# Design review of a minibinder against a RelE/StbE family toxin

The starting design was an 84-residue minibinder that laid its third and fourth helices against a RelE/StbE family mRNA interferase, the toxin of a type II toxin-antitoxin system from the Patescibacteria group. All structures and binding effects described here were computed, not measured.

Target sequence: MIIDFHSKFRKNFKKRVAFNPALKQKFQQRTELFRENPKNPELHDHQLTGKKRSFRAFSVTGDIRVVYRIIDQELVRFYDIGSHNQVY

Starting design: MLTEEERKERRRRKYQELILEFLEANSGILSEKNRERLREMIAQGPDPIEFLIFLAEFEDDDEWARLDVEYDKYRPRFIEIDRQ

This is the structural model for those sequences.
Amino acid sequence: MIIDFHSKFRKNFKKRVAFNPALKQKFQQRTELFRENPKNPELHDHQLTGKKRSFRAFSVTGDIRVVYRIIDQELVRFYDIGSHNQVY
Amino acid sequence: MLTEEERKERRRRKYQELILEFLEANSGILSEKNRERLREMIAQGPDPIEFLIFLAEFEDDDEWARLDVEYDKYRPRFIEIDRQ
Repeated sequence: MIIDFHSKFRKNFKKRVAFNPALKQKFQQRTELFRENPKNPELHDHQLTGKKRSFRAFSVTGDIRVVYRIIDQELVRFYDIGSHNQVY
Repeated sequence: MLTEEERKERRRRKYQELILEFLEANSGILSEKNRERLREMIAQGPDPIEFLIFLAEFEDDDEWARLDVEYDKYRPRFIEIDRQ
């Protein structure tokens, strides 16, 4: 699995995550679980609804999640990261 | 032709080369401390998440924004390495 980072993700990662050491470490851990098996039940991976139905999300913490899209058989693109209210 | 371990090592070397190219192209806007941090990351065998984190940790928003534009130009080349 190849992971690419959309400009919106990079901006919000810097703003919301990069200066929080615990959250940064959790993001690294959960992204590795996602690479190994996106269906790992701890990730709570799910499709978004409505206008965002082309996107999926997985959990980093109880509140923080990554929004992503499957681009092809090998490539996923991370589009956003943040709390439930920030990304939905 | 190549074993999985040989392909993995080839990708690792290509990451190092690409990030070194980024360092050289942007050395004029990187502080000495940040150039040293990037050299250490290159030597340790970087991955794309570590590079994302390195760039995100810049405190100066203008410096980050300039580097983010340059990073965006390199994204397709990182993807191409990973497909090999």

On binder helix 3, I49, L52, I53 and A56 covered a target surface built around F5, F13 and F27. Helix 4 ran from W64, beside the target's K11 and K14, past salt bridges from D68 and D72 to target R10, and on to D82 and R83 at target I2. Each mutant was made from, and compared with, the best design so far, called the template.

## A56F and R75E

Binder A56 sat against the target's F13 and K14, with a backbone hydrogen bond to K14, while binder R75 formed a salt bridge with target D4. The pair of mutations was predicted to be severely damaging. No reliable bound arrangement emerged. Phenylalanine may have been too large for the alanine's space, and glutamate may have repelled D4.

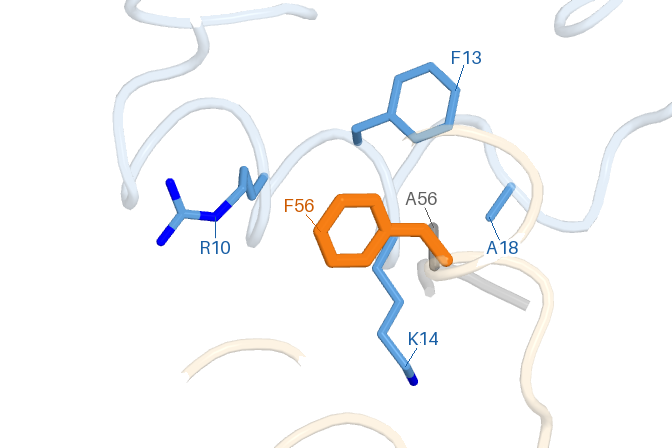
A56F near target R10, F13, K14 and A18, with the old side chain in gray, the new one in orange and target residues in blue. Each close-up shows one of several predicted models, with close polar atoms joined by dashes; a bond that most other predictions lack is treated as absent in the text.

## A56V and E59D

This mutant put valine in place of the alanine beside target F13 and K14, and shortened binder E59, which lay against target F19. The predicted effect was negative. V56 added contact with target A18, D59 only grazed F19, and binder L52 left target F13 and F27. The branched valine may have nudged helix 3 outward, though its effect was not isolated.

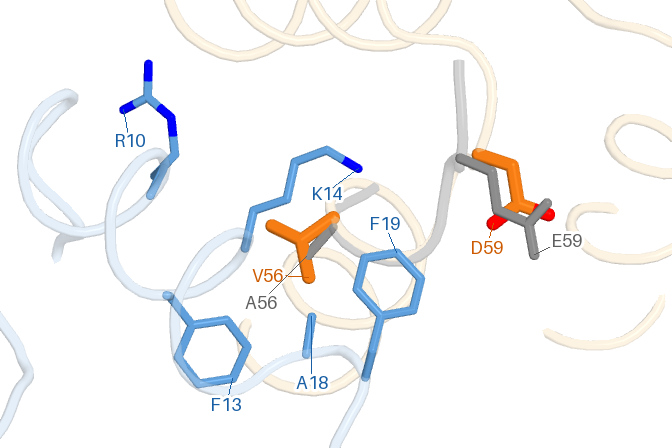
A56V and E59D with target R10, F13, K14, A18 and F19.

## D82G

Near the end of helix 4, binder D82 rested against target I2. Replacing it with glycine was expected to help, and this mutant became the template. G82 hardly reached I2, and binder A56 lost its backbone hydrogen bond to target K14. These losses did not explain the gain, but removing a carboxylate from beside a hydrophobic side chain may have lowered the cost of shedding water.

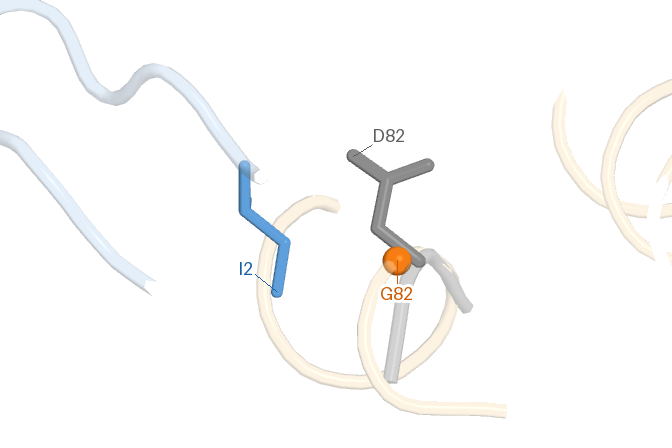
D82G beside target I2.

## E59D and Y71I

Binder E59 touched target F19, and binder Y71 lay along target R10. Together the mutations were expected to hurt badly. D59 had no lasting contact, I71 still met R10, and binder L52 lost target R10, F13 and F27. An aromatic ring may suit arginine's flat guanidinium group better than isoleucine does, but E59D could also have been responsible.

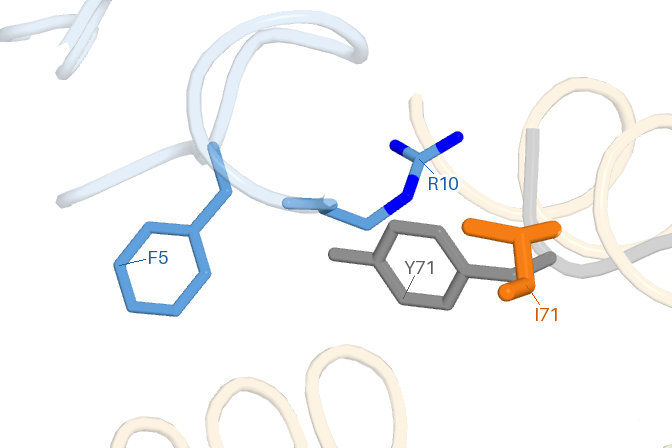
Y71I with target F5 and R10.

## I49Q and R75W

In the template, I49 contacted target T31 and R35, while R75 paired with target D4 and hydrogen bonded to the backbone of target F5. This mutant was predicted to be damaging. Q49 reached F5 and hydrogen bonded to R35, whereas W75 merely leaned on D4. The loss of arginine's polar bonds to the target strand was a plausible cause.

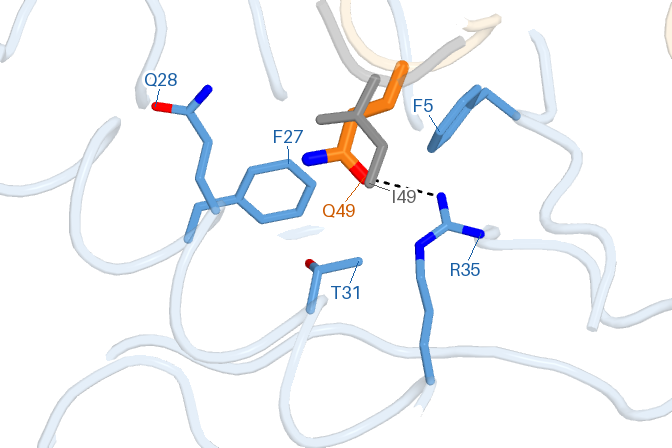
I49Q among target F5, F27, Q28, T31 and R35.

## F58I and E59L

In the binder loop after helix 3, F58 made a backbone hydrogen bond to target K14, and E59 touched target F19. The mutations were predicted to be tolerated, with no clear gain, so the template stayed. I58 made no persistent contact, and L59 took over the bond to K14. Since that bond used the main chain, side-chain identity may have mattered little.

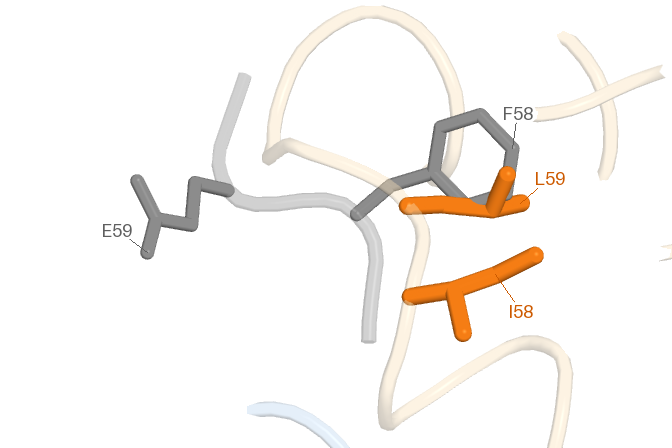
F58I and E59L, with the old binder laid onto the new pose and no target residue near enough to draw.

## D47Y and A56E

Binder D47, just before helix 3, formed a salt bridge with target R35, and A56 nestled against target F13 and K14. Changing both was expected to hurt. Y47 had no stable partner, while E56 kept F13 and bridged to target R10. Despite that new charge pair, this resembled the earlier mutants that enlarged position 56, suggesting limited room there.

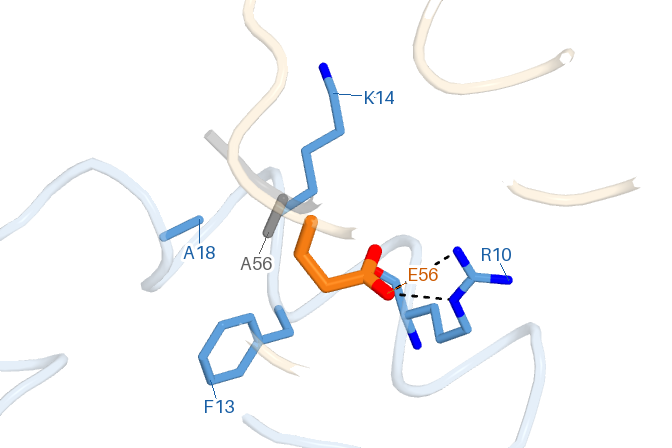
A56E with target R10, F13, K14 and A18.

## P48W and R83H

Binder P48, at the start of helix 3, only brushed target F5. Binder R83 lay on target I2 and formed salt bridges with the target's D72 and E74. The predicted effect of the mutations was strongly negative. W48 contacted target I3 and F5, and H83 kept I2 but offered only a hydrogen bond to E74 in place of the bridges. The acidic patch may need a full positive charge, or the helix may have depended on its proline.

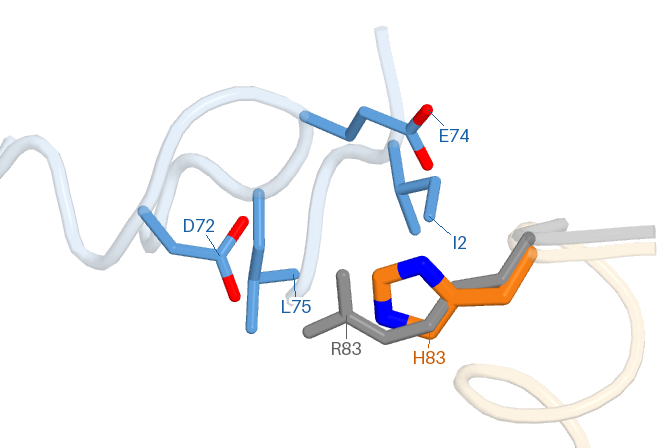
R83H with target I2, D72, E74 and L75.

## D47Y and F58E

These mutations flanked binder helix 3, where D47 paired with target R35 and the backbone of F58 bonded to target K14. Their predicted effect was neutral, and neither was kept. Y47 gave up the salt bridge, while E58 preserved the backbone bond. The R35 bridge therefore looked dispensable, which pointed to A56E as the likelier problem in the earlier pairing.

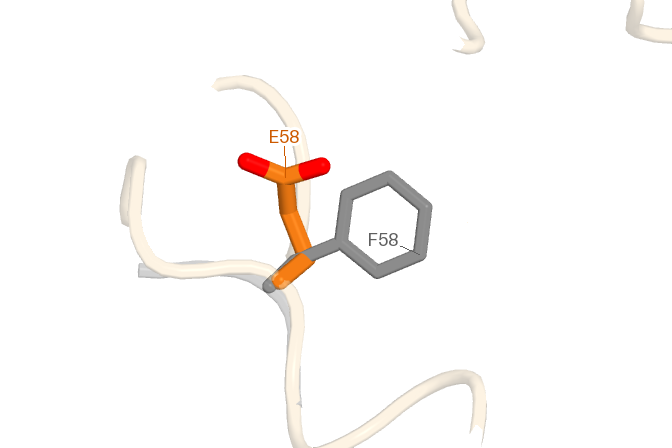
F58E, with no target residue close enough to show.

## I49L and L52S

On binder helix 3, I49 touched target T31 and R35, and L52 spanned target F5, R10, F13 and F27. The combination was predicted to be advantageous and joined D82G in the template. L49 moved onto target I3 and F5, while S52 retained only F5. Binder A56 regained its backbone bond to target K14, although binder E59 lost target F19. A smaller residue at 52 may have let the helix settle while leucine covered the hydrophobic surface, but neither mutation was tested alone.

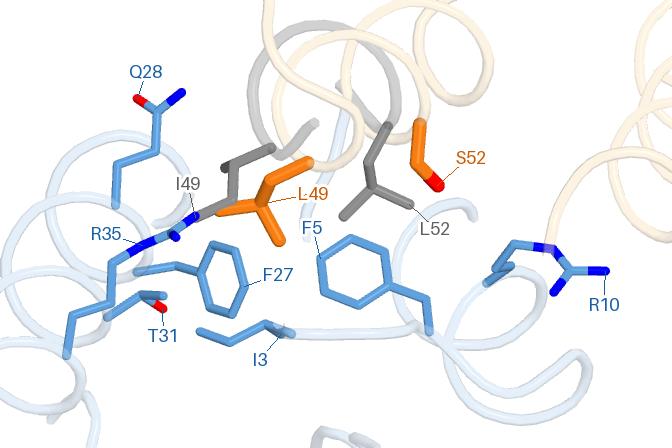
I49L and L52S with target I3, F5, R10, F27, Q28, T31 and R35.

## M41L and F58I

Binder M41, in helix 2, had no consistent contact with the target, and F58 bonded to target K14 through its backbone. The predicted effect was positive, and both mutations were carried forward. Contacts at these positions were unchanged, but binder L49 exchanged target I3 for F27, and binder E59 recovered target F19. The benefit was probably indirect, perhaps through the binder's internal packing, and could not be assigned to either mutation.

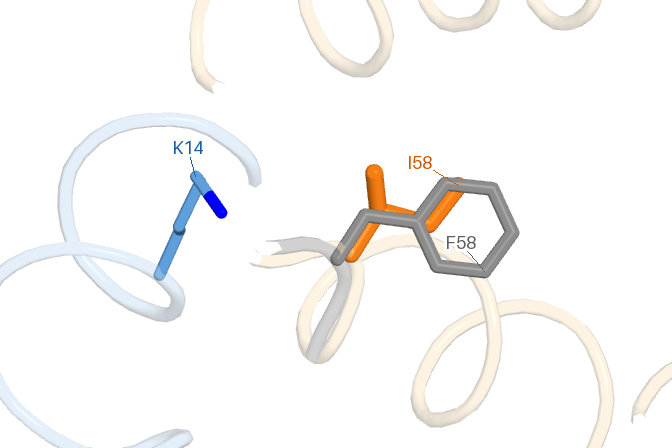
F58I beside target K14.

## D72E

The binder's D72, on helix 4, formed a salt bridge with target R10. Lengthening it to glutamate was predicted to be tolerated, leaving the template as it was. E72 made the same bridge, suggesting that the flexible arginine could accommodate an acid of either length.

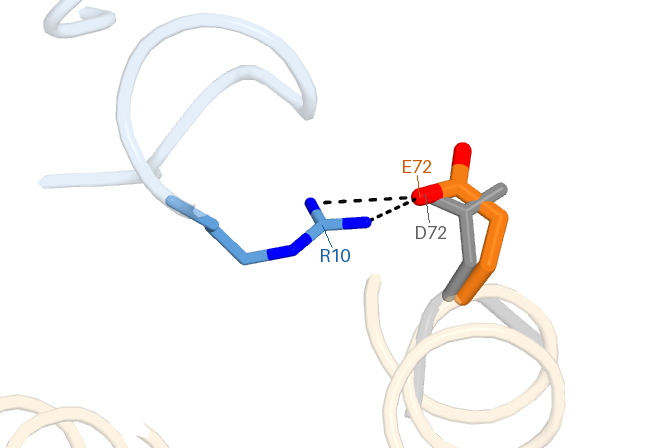
Binder D72E beside target R10.

## W64Q

Binder W64 lay across the target's K11 and K14. Glutamine here was predicted to be damaging. Q64 touched and hydrogen bonded to K14 but lost K11, and binder A56 lost its hold on K14. The broad indole ring probably covered the hydrocarbon stems of these lysines in a way that a new hydrogen bond could not replace.

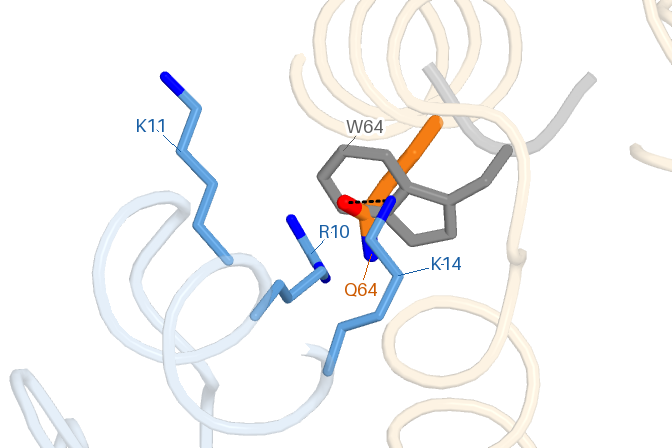
W64Q with target R10, K11 and K14.

## S52E and D68S

Binder S52 touched target F5, and binder D68 paired with target R10. For this mutant the predicted effect was negative. E52 made its own bridge to R10 but came close to the target's acidic D4, while S68 scarcely reached R10. Binder R75 also lost its bond to the F5 backbone. Moving the acid from helix 4 to helix 3 may have both introduced repulsion and unsettled helix 4.

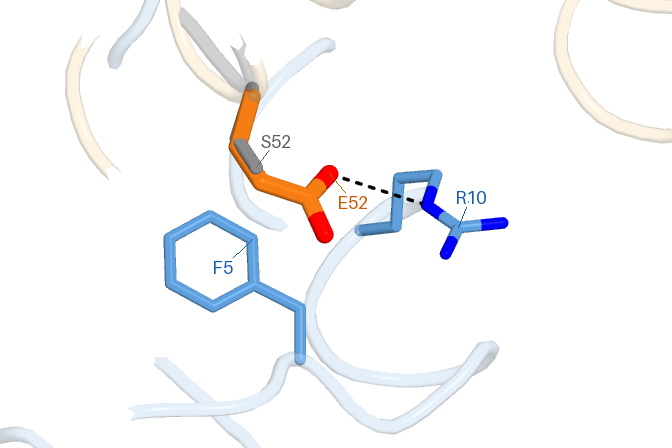
S52E with target F5 and R10.

## E57D and G82I

Binder E57 formed a salt bridge with target K24, and G82 made only glancing contact with target I2. These mutations were expected to hurt considerably. D57 kept the bridge and I82 rested on I2, but binder I53 lost target F13, and A56 lost target K14. The shorter acid may have pulled helix 3 out of place. Alternatively, bulk at 82 may have been unwelcome, consistent with D82G.

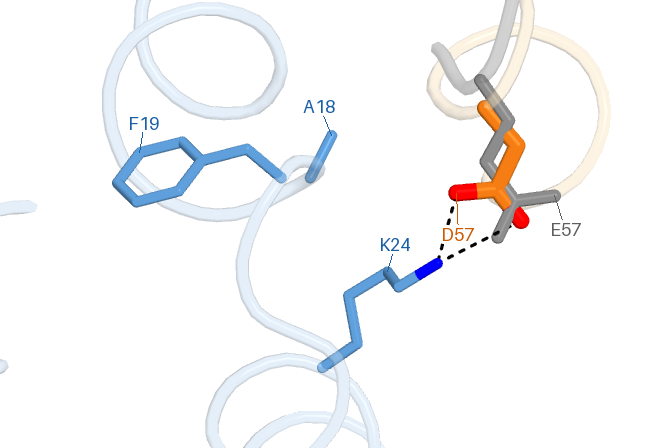
E57D with target A18, F19 and K24.

## L49K and I53K

Binder L49 contacted target F5 and F27, and binder I53 contacted target F13 and Q28. Lysine at both positions was predicted to be highly damaging. The mutant could not be placed on the target with confidence. Burying charges against phenylalanines, near the target's positive K24 and R35, was probably too costly.

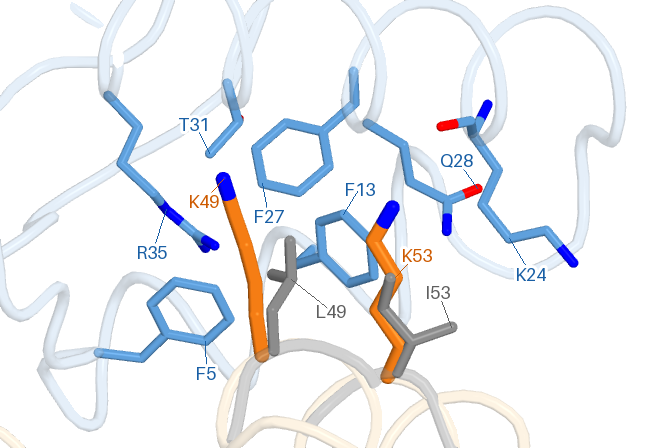
L49K and I53K laid onto the earlier design's pose, with target F5, F13, K24, F27, Q28, T31 and R35.

## W64Q and Y71W

On binder helix 4, W64 covered target K11 and K14, and Y71 lay against target R10. The double mutation was expected to hurt. Q64 again held only K14, and W71 found no lasting contact. W64Q alone could have accounted for the decline, and the larger ring at 71 brought no evident rescue.

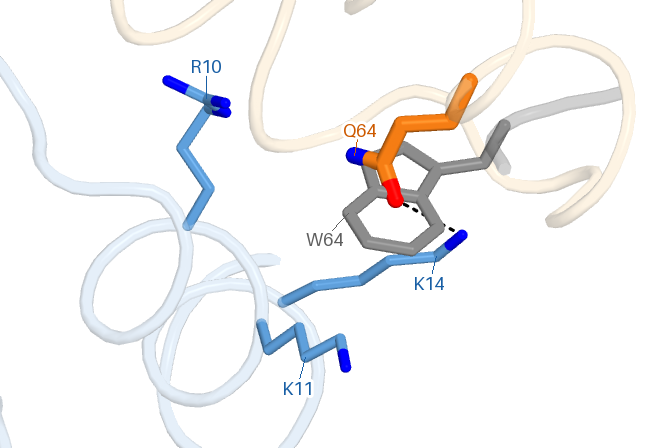
W64Q in the double mutant, with target R10, K11 and K14.

## The final design

The best design overall combined D82G, I49L, L52S, M41L and F58I. Its predicted advantage over the start was large, and its interface was modelled with confidence.

Final sequence: MLTEEERKERRRRKYQELILEFLEANSGILSEKNRERLRELIAQGPDPLEFSIFLAEIEDDDEWARLDVEYDKYRPRFIEIGRQ

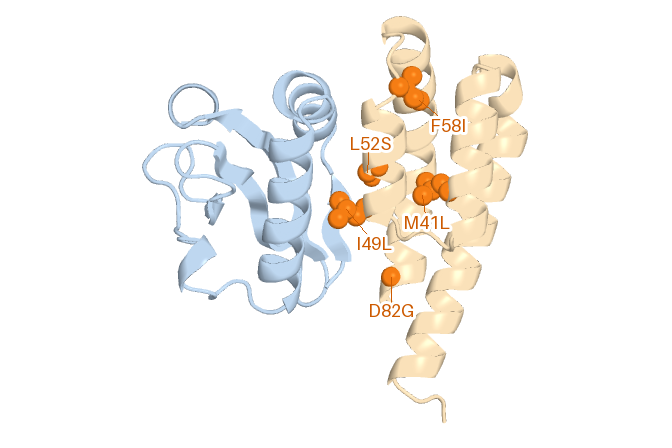
The final complex, with the target in pale blue, the binder in pale orange and side chains that differ from the start as orange spheres.

## What this target wants from a binder

On binder helix 3, the predictions favored aliphatic residues at 49 and 53 against the target's F5, F13 and F27, with small neighbors: serine at 52, alongside leucine at 49, and alanine at 56. They also favored retaining binder E57 opposite target K24. Binder position 58 accepted varied side chains, probably because it met target K14 through its backbone.

On helix 4, the clearest preference was for tryptophan over glutamine at 64, across target K11 and K14. The favored designs surrounded target R10 with binder D68, Y71 and either acid at 72. They also kept arginines at 75 and 83, the former facing target D4 and the latter target D72 and E74, with glycine at 82.

The predictions argued against lysines on the aromatic patch, larger residues at 56 or 82, an acid at 52, shorter acids at 57 or 59, and replacing Y71 or either arginine. Most of these cautions came from paired mutations, so they are less certain than the single-mutation results at 64, 72 and 82.